The target is an EfeO-type cupredoxin-like domain-containing protein from Alphaproteobacteria.

Target sequence: MLLSGAAVLAGGPLARAHNGTVHVAIENLAFVPTEVEVRVGETIEWTNNDRFAHTATVKGGWEVTIPPGTKATRVVTANDSVNYYCRFHPNMKGRIVTTA

Starting minibinder sequence: GKKDEKLFKKYLEGVLEVAEAGDKDVDYAAVIEFMKKQAKKIKMSPEVKKLYKTTLKKLKKMEKLQKLQQ

Modelled complex:
């Protein structure tokens, strides 16, 4: 195999899953891209390229902690779009647009 | 290093802006704890040290107000 899995590049106006996983980089105190599109059952993977720990926090909901230089994941289980932020850097914001 | 101080300065500026806006949803205690921990690891220029002291003062005021509202 030329690749270790099928590649499905993001198309349309929002970043989309690659092999069922949507990738968000954390760089310079920002989520890149800021907004992603996912389906229920797909995974979001944050890769923290900063030297600071970060979180992806939904107020009143869930929180994922991402230590420096690590990755963390969350499977999308709810069919609703949410805004999230870093609890340590509250001006760091992102958005997950969930489609059926 | 220089890269670490630059990132920390960006952090302080963003946190100060949020605190000055009076955002009630911020966990100010968590921000203060994180900020102090990172500050111990970073050699700060006089400019950044002044910004750090200013930011910490504002955050502590916001934390106190937040605790009074519990």
């Amino acid at each position: 195999m030329l690749l270790s899995g099928a590649a499905v590049l993001a198309g349309g106006p929002l970043a989309r899953a690659h092999n069922g996983t949507v990738h968000v980089a954390i760089e310079n105190l920002a989520f890149v891209p800021t907004e992603v599109e996912v389906r229920v059952g797909e995974t979001i993977e944050w890769t923290n390229n900063d030297r600071f720990a970060h979180t992806a926090t939904v107020k009143g909901g869930w929180e994922v902690t991402i230590p420096p230089g690590t990755k963390a994941t969350r499977v999308v289980t709810a069919n609703d779009s949410v805004n999230y932020y870093c609890r340590f850097h509250p001006n760091m914001k992102g958005r997950i647009v969930t489609t059926a | 290093g220089k890269k670490d101080e630059k990132l920390f300065k960006k952090y302080l500026e963003g946190v100060l802006e949020v605190a000055e806006a009076g955002d009630k949803d911020v966990d100010y205690a968590a921000v203060i704890e994180f900020m102090k921990k990172q500050a111990k690891k970073i050699k700060m220029s006089p400019e950044v040290k002044k910004l750090y002291k200013t930011t910490l003062k504002k955050l502590k005021k916001m934390e106190k107000l937040q605790k009074l509202q519990q």

All structures and effects on binding described here are computed predictions, plausible perhaps, but never measured.

## Mutant 1: three carboxylates

We begin with p.Leu7Glu + p.Gly14Asp + p.Phe34Asp. On the binder's first helix, Leu7 lies against target Asn28, Leu29 and Phe52, and Gly14 grazes target Asn91. On its second helix, Phe34 sits among target Phe52, Ala53, Phe88 and His89.

As a result of these replacements, much predicted affinity is lost, and the starting sequence remains the working design. No reliable binding pose emerges. Burying charges against a largely nonpolar surface is probably costly, though we cannot single out one replacement.

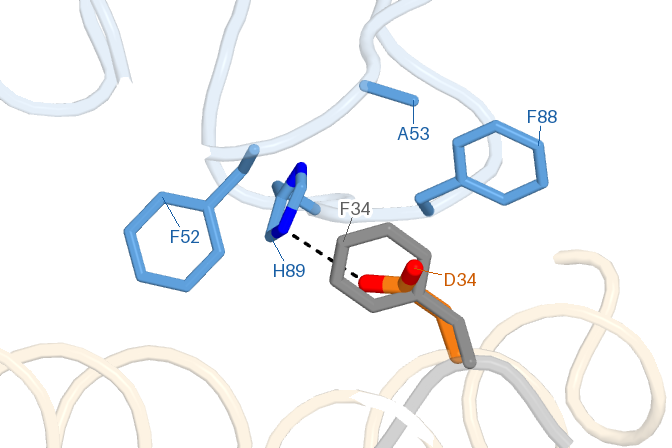
Binder p.Phe34Asp, with the old side chain in gray, the new one in orange, and target Phe52, Ala53, Phe88 and His89 in blue. Here and below, any dashes link polar atoms that lie close in one sampled model; a bond that most other predictions lack is treated as absent in the text.

## Mutant 2: positions 10 and 30

In p.Lys10Ile + p.Ala30Lys, the outgoing Lys10 hydrogen-bonds to the backbone of target Asn28 and rests on target Leu29. Binder Ala30, on helix 2, only just reaches target Arg87 and Phe88.

With this pair, modelled affinity falls steeply, and neither is kept. The binder can no longer be placed with confidence. Isoleucine cannot make the side-chain hydrogen bond, and the new lysine may be repelled by target Arg87.

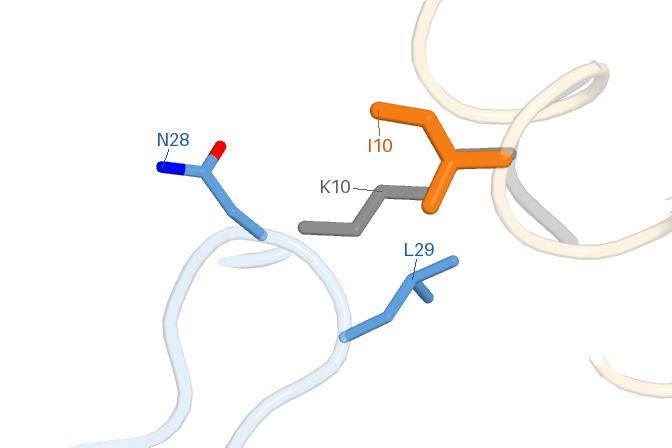
Binder p.Lys10Ile beside target Asn28 and Leu29.

## Mutant 3: positions 4 and 10

Next is p.Asp4Pro + p.Lys10Val. Binder Asp4 forms a salt bridge with target Arg51, while Lys10 contacts target Asn28 and Leu29.

The predicted grip loosens greatly, so the working design stands. There is no dependable pose to inspect, but neither new side chain can supply the old polar interaction, and proline might also disturb the start of helix 1.

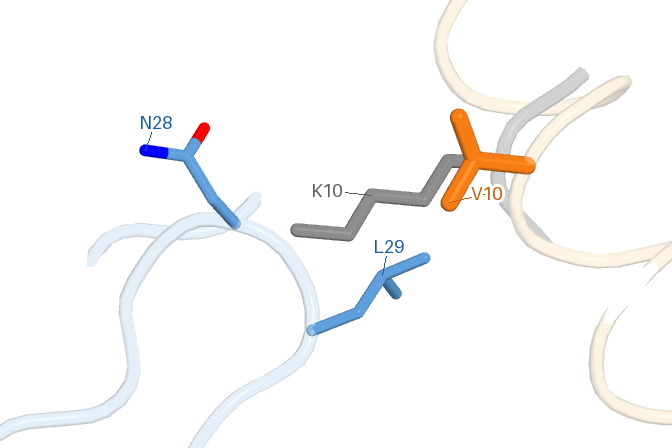
Binder p.Lys10Val with target Asn28 and Leu29.

## Mutant 4: positions 8 and 27

The pair p.Phe8Glu + p.Asp27Tyr replaces a ring that leans on target Phe52 and a loop aspartate that pairs with target Arg87.

It seems to diminish computed affinity severely and is dropped. The binding geometry becomes uncertain. Giving up an aromatic contact and a salt bridge together is a plausible cause.

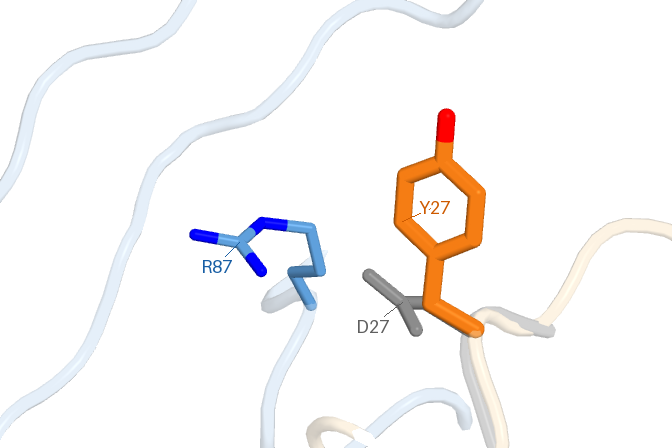
Binder p.Asp27Tyr near target Arg87, with the mutant superimposed on the working design's pose.

## Mutant 5: positions 8 and 18

Here we have p.Phe8Tyr + p.Val18Arg. Binder Phe8 touches target Phe52, and Val18, farther along helix 1, fits against target Pro90 and Asn91.

A great deal of expected affinity is lost, and we stay with the starting sequence. No convincing complex forms. I suspect the long, charged arginine fits poorly where valine sat, but the added tyrosine hydroxyl could also matter.

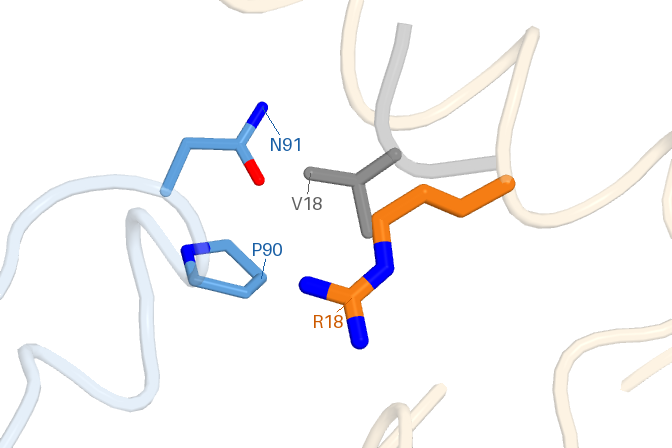
Binder p.Val18Arg beside target Pro90 and Asn91.

## Mutant 6: two hydroxyls

The replacements p.Gly14Ser + p.Val18Thr lie one helical turn apart. Binder Gly14 brushes target Asn91, and Val18 meets target Pro90 and Asn91.

Where these are made, predicted affinity climbs, and this mutant becomes the working design. Binder Ser14 makes a backbone hydrogen bond with target Asn91. Thr18 hydrogen-bonds to the same asparagine while still resting on target Pro90. Elsewhere, binder Lys10 gains a hydrogen bond to target Asn28, and binder Tyr11 and Val31 pick up target Phe52 and Phe88, respectively. Threonine keeps valine's shape and serine adds little bulk, so the pair probably satisfies the asparagine without crowding it.

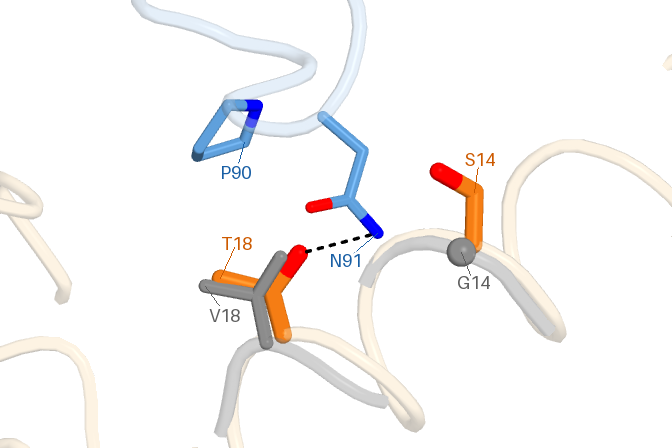
Binder p.Gly14Ser + p.Val18Thr with target Pro90 and Asn91.

## Mutant 7: positions 7, 11 and 54

Now consider p.Leu7Gln + p.Tyr11Gln + p.Thr54Lys. In the working design, Leu7 contacts target Asn28, Leu29, Asp50 and Phe52. Binder Tyr11 lies on target Phe52 and His89 and hydrogen-bonds to the backbone of target Phe88. Thr54, on binder helix 3, has no consistent contact with the target.

The modelled grip tightens greatly, and all three replacements are carried forward. Gln7 keeps only target Phe52, while Gln11 fits against target Leu29, Phe52 and His89 and hydrogen-bonds to that histidine. Lys54 stays out of the interface. Binder Val15 now reaches target His89, whereas binder Phe8 and Ile42 leave target Phe52, and Lys10 no longer rests on target Asn28.

A slimmer polar residue at position 11 may let the helix settle better around the histidine, although no replacement is tested alone.

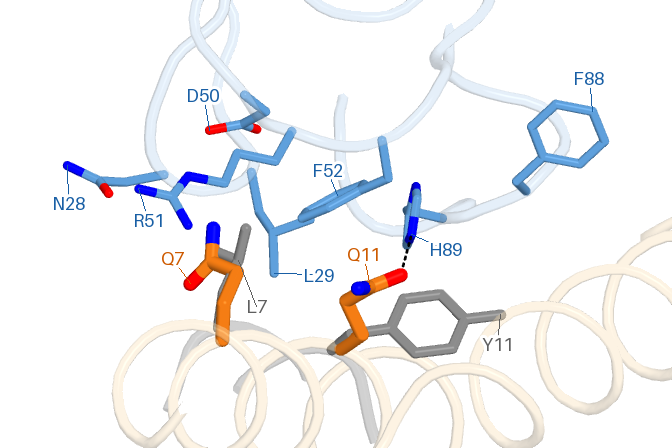
Binder p.Leu7Gln + p.Tyr11Gln among target Asn28, Leu29, Asp50, Arg51, Phe52, Phe88 and His89.

## Mutant 8: positions 10 and 34

In p.Lys10Arg + p.Phe34Glu, the old lysine now only skims target Asn28 and Leu29, while the phenylalanine nestles against target Ala53, Phe88 and His89.

The pair seems to diminish predicted affinity sharply and is set aside. No trustworthy pose remains. The likelier cause is Glu34, which would have to shed water to occupy the ring's place.

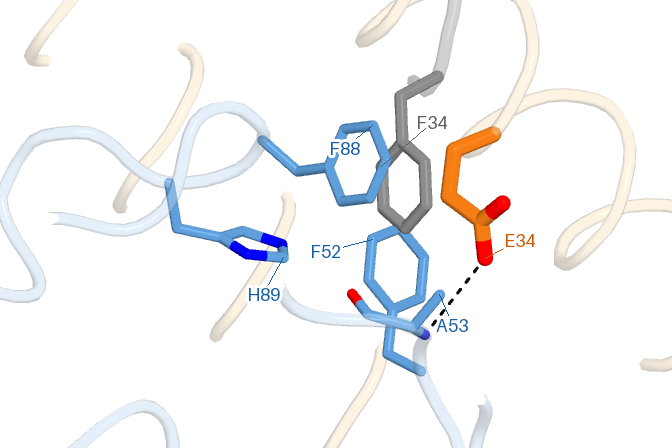
Binder p.Phe34Glu with target Phe52, Ala53, Phe88 and His89.

## Mutant 9: the start of helix 1

The next mutant is p.Lys3Asp + p.Asp4Thr. Binder Lys3 has no regular partner on the target, and Asp4 is salt-bridged to target Arg51.

As a result, computed affinity drops a long way, and the working design is unchanged. Thr4 hydrogen-bonds to target Arg51, but Asp3 finds no lasting contact. A neutral hydrogen bond may be a poor substitute for the ion pair, and a carboxylate one position earlier apparently does not restore it.

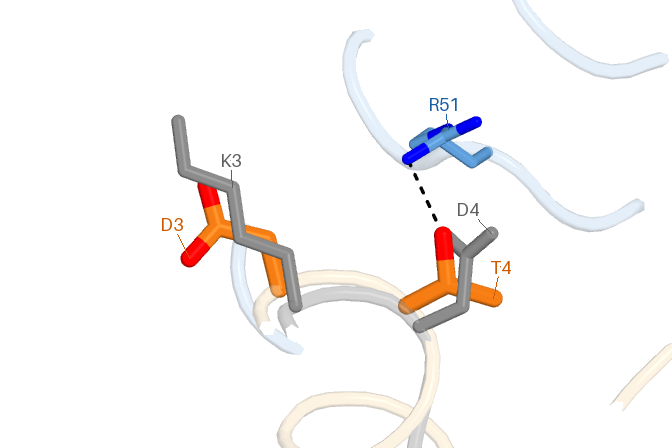
Binder p.Lys3Asp + p.Asp4Thr near target Arg51.

## Mutant 10: positions 10 and 17

With p.Lys10Arg + p.Glu17Lys, both changes fall on helix 1. Binder Lys10 lightly touches target Asn28 and Leu29, as Glu17 does target Asn91.

Predicted affinity is roughly preserved, and the pair is not adopted. Both new side chains make the same glancing contacts as the old ones. That Arg10 is tolerated here strengthens the suspicion that Glu34 caused the loss in mutant 8.

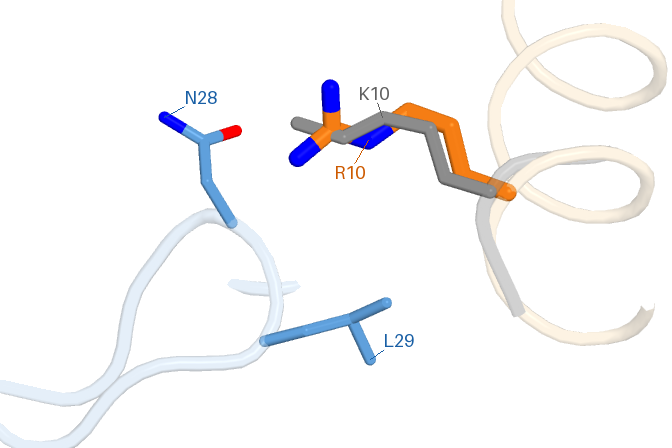
Binder p.Lys10Arg beside target Asn28 and Leu29.

## Mutant 11: two tyrosines

The pair p.Ser14Tyr + p.Ala30Tyr enlarges two small residues. Binder Ser14 has its backbone hydrogen bond with target Asn91, and Ala30 is at the edge of target Arg87 and Phe88.

The expected grip loosens drastically, so both are discarded. The binder finds no well-defined position, perhaps because one or both rings are too large for the space between the proteins.

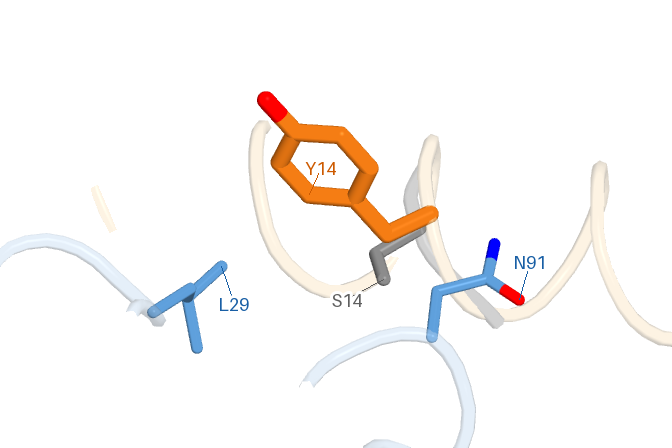
Binder p.Ser14Tyr near target Leu29 and Asn91, overlaid on the working design's pose.

## Mutant 12: two phenylalanines

In p.Lys3Phe + p.Ser14Phe, we replace a lysine with no stable target contact and the serine bonded to target Asn91.

This seems to diminish modelled affinity greatly, and the working design stays. Phe3 reaches target Phe52, and Phe14 lies against target Leu29, Asn91 and Met92 with the backbone hydrogen bond intact. However, binder Asp4 loses its salt bridge to target Arg51, and Gln7 comes off target Phe52. The rings may win their contacts by displacing more valuable ones.

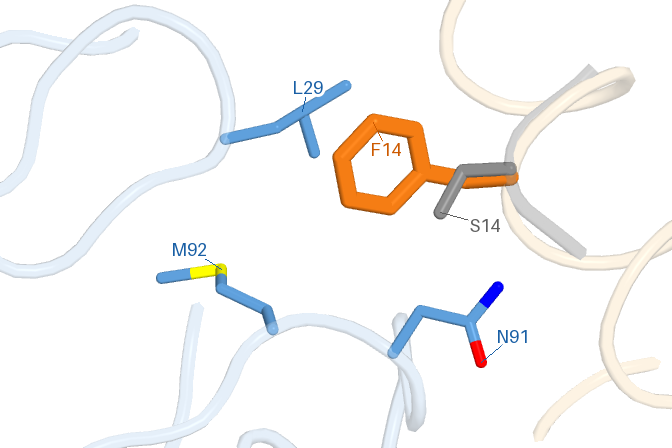
Binder p.Ser14Phe with target Leu29, Asn91 and Met92.

## Mutant 13: positions 11, 26 and 31

Next comes p.Gln11Asp + p.Val26Asn + p.Val31Ala. Binder Gln11 contacts target Leu29 and Phe52 and hydrogen-bonds to target His89. Both valines rest on target Pro90, and Val31 also meets target Phe88.

Much predicted affinity is lost, and none of the three is retained. The pose is unresolved. Aspartate may be too short to stand in for glutamine, while the other replacements would thin the nonpolar cover over the proline.

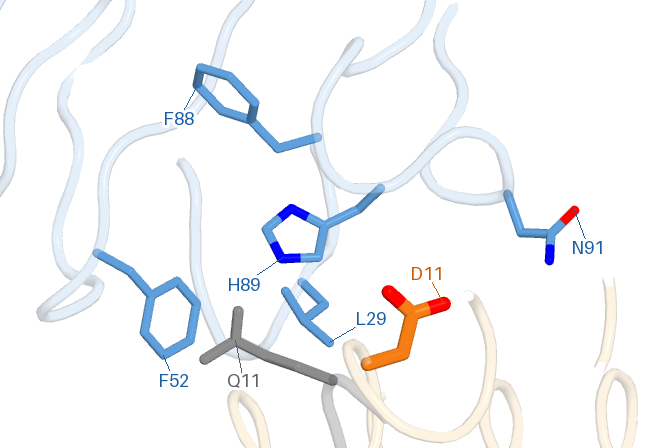
Binder p.Gln11Asp among target Leu29, Phe52, Phe88, His89 and Asn91.

## Mutant 14: positions 14, 27 and 38

This mutant carries p.Ser14Asn + p.Asp27Trp + p.Gln38Leu. Binder Ser14 bonds with target Asn91, Asp27 pairs with target Arg87, and Gln38 grazes target Phe52.

Where these are made, computed affinity slips badly, and we keep the working design. Without a credible pose, I can only suggest crowding at position 14 or the exchange of a salt bridge for a bulky indole.

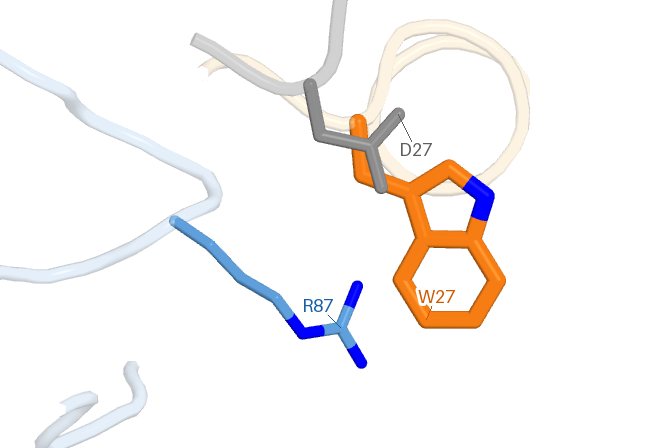
Binder p.Asp27Trp beside target Arg87.

## Mutant 15: positions 7 and 34

In p.Gln7Glu + p.Phe34Met, the old glutamine lies on target Phe52, and the old ring on target Ala53, Phe88 and His89.

The predicted grip loosens markedly, and the pair is left behind. The docking is uncertain. Methionine is nonpolar but lacks a flat aromatic face, and glutamate would put a charge beside target Phe52, so either could be responsible.

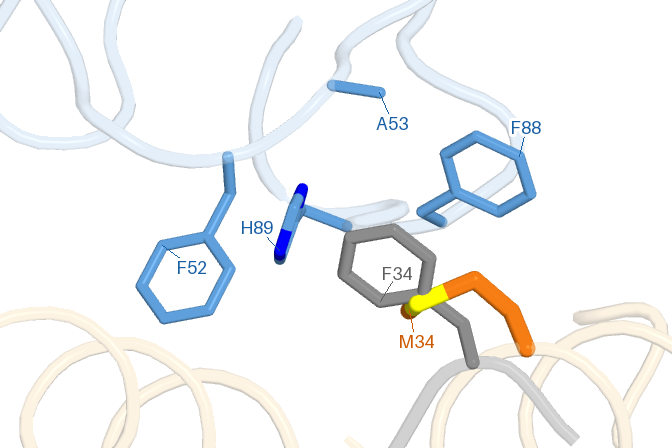
Binder p.Phe34Met with target Phe52, Ala53, Phe88 and His89.

## Mutant 16: positions 7, 10 and 25

Here the replacements are p.Gln7Arg + p.Lys10Met + p.Asp25Leu. Binder Gln7 contacts target Phe52, Lys10 skims target Asn28 and Leu29, and the loop residue Asp25 lies against target Lys59.

They seem to diminish expected affinity severely and are not kept. No clear binding mode is found. Removing an acid near target Lys59 and adding an arginine in the region of target Arg51 may both worsen the charge match.

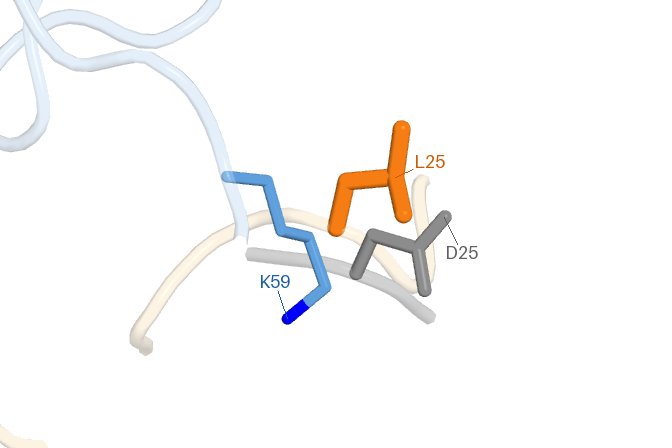
Binder p.Asp25Leu near target Lys59, superimposed on the working design's pose.

## Mutant 17: positions 11 and 18

The pair p.Gln11Ala + p.Thr18Gln shortens one side chain and lengthens another. Binder Gln11 touches target Leu29 and Phe52 and hydrogen-bonds to target His89. Thr18 touches target Pro90 and hydrogen-bonds to target Asn91.

The resulting loss of modelled affinity is large, so the working design holds. The complex cannot be modelled reliably. Alanine cannot make the bond to the histidine, and glutamine may overshoot the site that threonine fills.

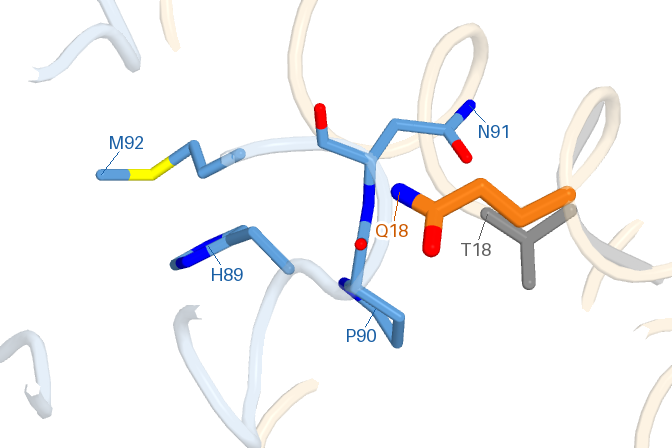
Binder p.Thr18Gln by target His89, Pro90, Asn91 and Met92, overlaid on the working design's pose.

## Mutant 18: positions 26 and 30

In p.Val26Ala + p.Ala30Val, bulk moves from the binder's loop to helix 2. Val26 sits on target Pro90, and Ala30 scarcely reaches target Arg87 and Phe88.

With this exchange, predicted affinity climbs, and both replacements join the working design. Ala26 still touches target Pro90, while Val30 now rests against target Arg87 and Phe88. Binder Val31 lets go of that phenylalanine, and binder Lys3 comes up against target Arg51 despite their like charges. Valine probably fills a gap that alanine left, with less bulk than tyrosine and without lysine's charge, though the gain belongs to the pair.

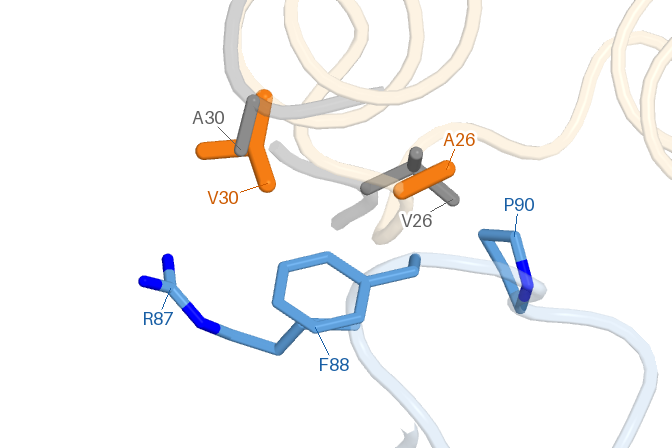
Binder p.Val26Ala + p.Ala30Val with target Arg87, Phe88 and Pro90.

## The resulting design

Mutant 18 is the best design overall, with a confidently modelled interface and far better predicted binding than the start. It carries p.Leu7Gln + p.Tyr11Gln + p.Gly14Ser + p.Val18Thr + p.Val26Ala + p.Ala30Val + p.Thr54Lys.

Final sequence: GKKDEKQFKKQLESVLETAEAGDKDADYAVVIEFMKKQAKKIKMSPEVKKLYKKTLKKLKKMEKLQKLQQ

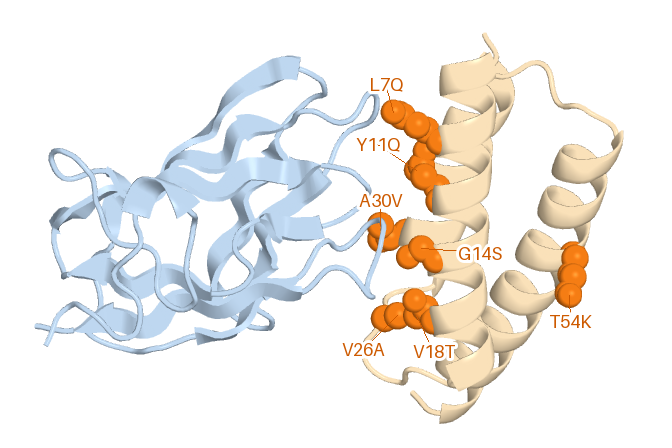
The whole final complex, with the target in pale blue, the binder in pale orange, and side chains that differ from the start as orange spheres.

## What this target wants

The predictions favor a close fit around the target loop from Arg87 to Asn91. The nonpolar part comes from an aromatic binder Phe34 against target Ala53, Phe88 and His89, supported by compact side chains: Val15 on target His89, Ala26 and Val31 on target Pro90, and Val30 on target Arg87 and Phe88.

Along helix 1, they favor neutral polar residues. Binder Gln7 and Gln11 lie on target Phe52, with Gln11 hydrogen-bonding to target His89, while the small Ser14 and Thr18 engage target Asn91. Binder Glu17 also bonds to that asparagine in the final model, though it appeared replaceable earlier. At the edges, acidic binder Asp4 and Asp25 pair with target Arg51 and Lys59, respectively.

The predictions disfavor designs that replace the ring at binder position 34, put acids at 7 or 11, enlarge 14 or 18, place lysine or tyrosine at 30, or remove the aspartates at 4, 25 or 27, although the last has no salt bridge in the final model. Every mutant combines replacements, so each of these preferences is an inference, best supported where different combinations agree, as with a small residue at 14 and phenylalanine at 34.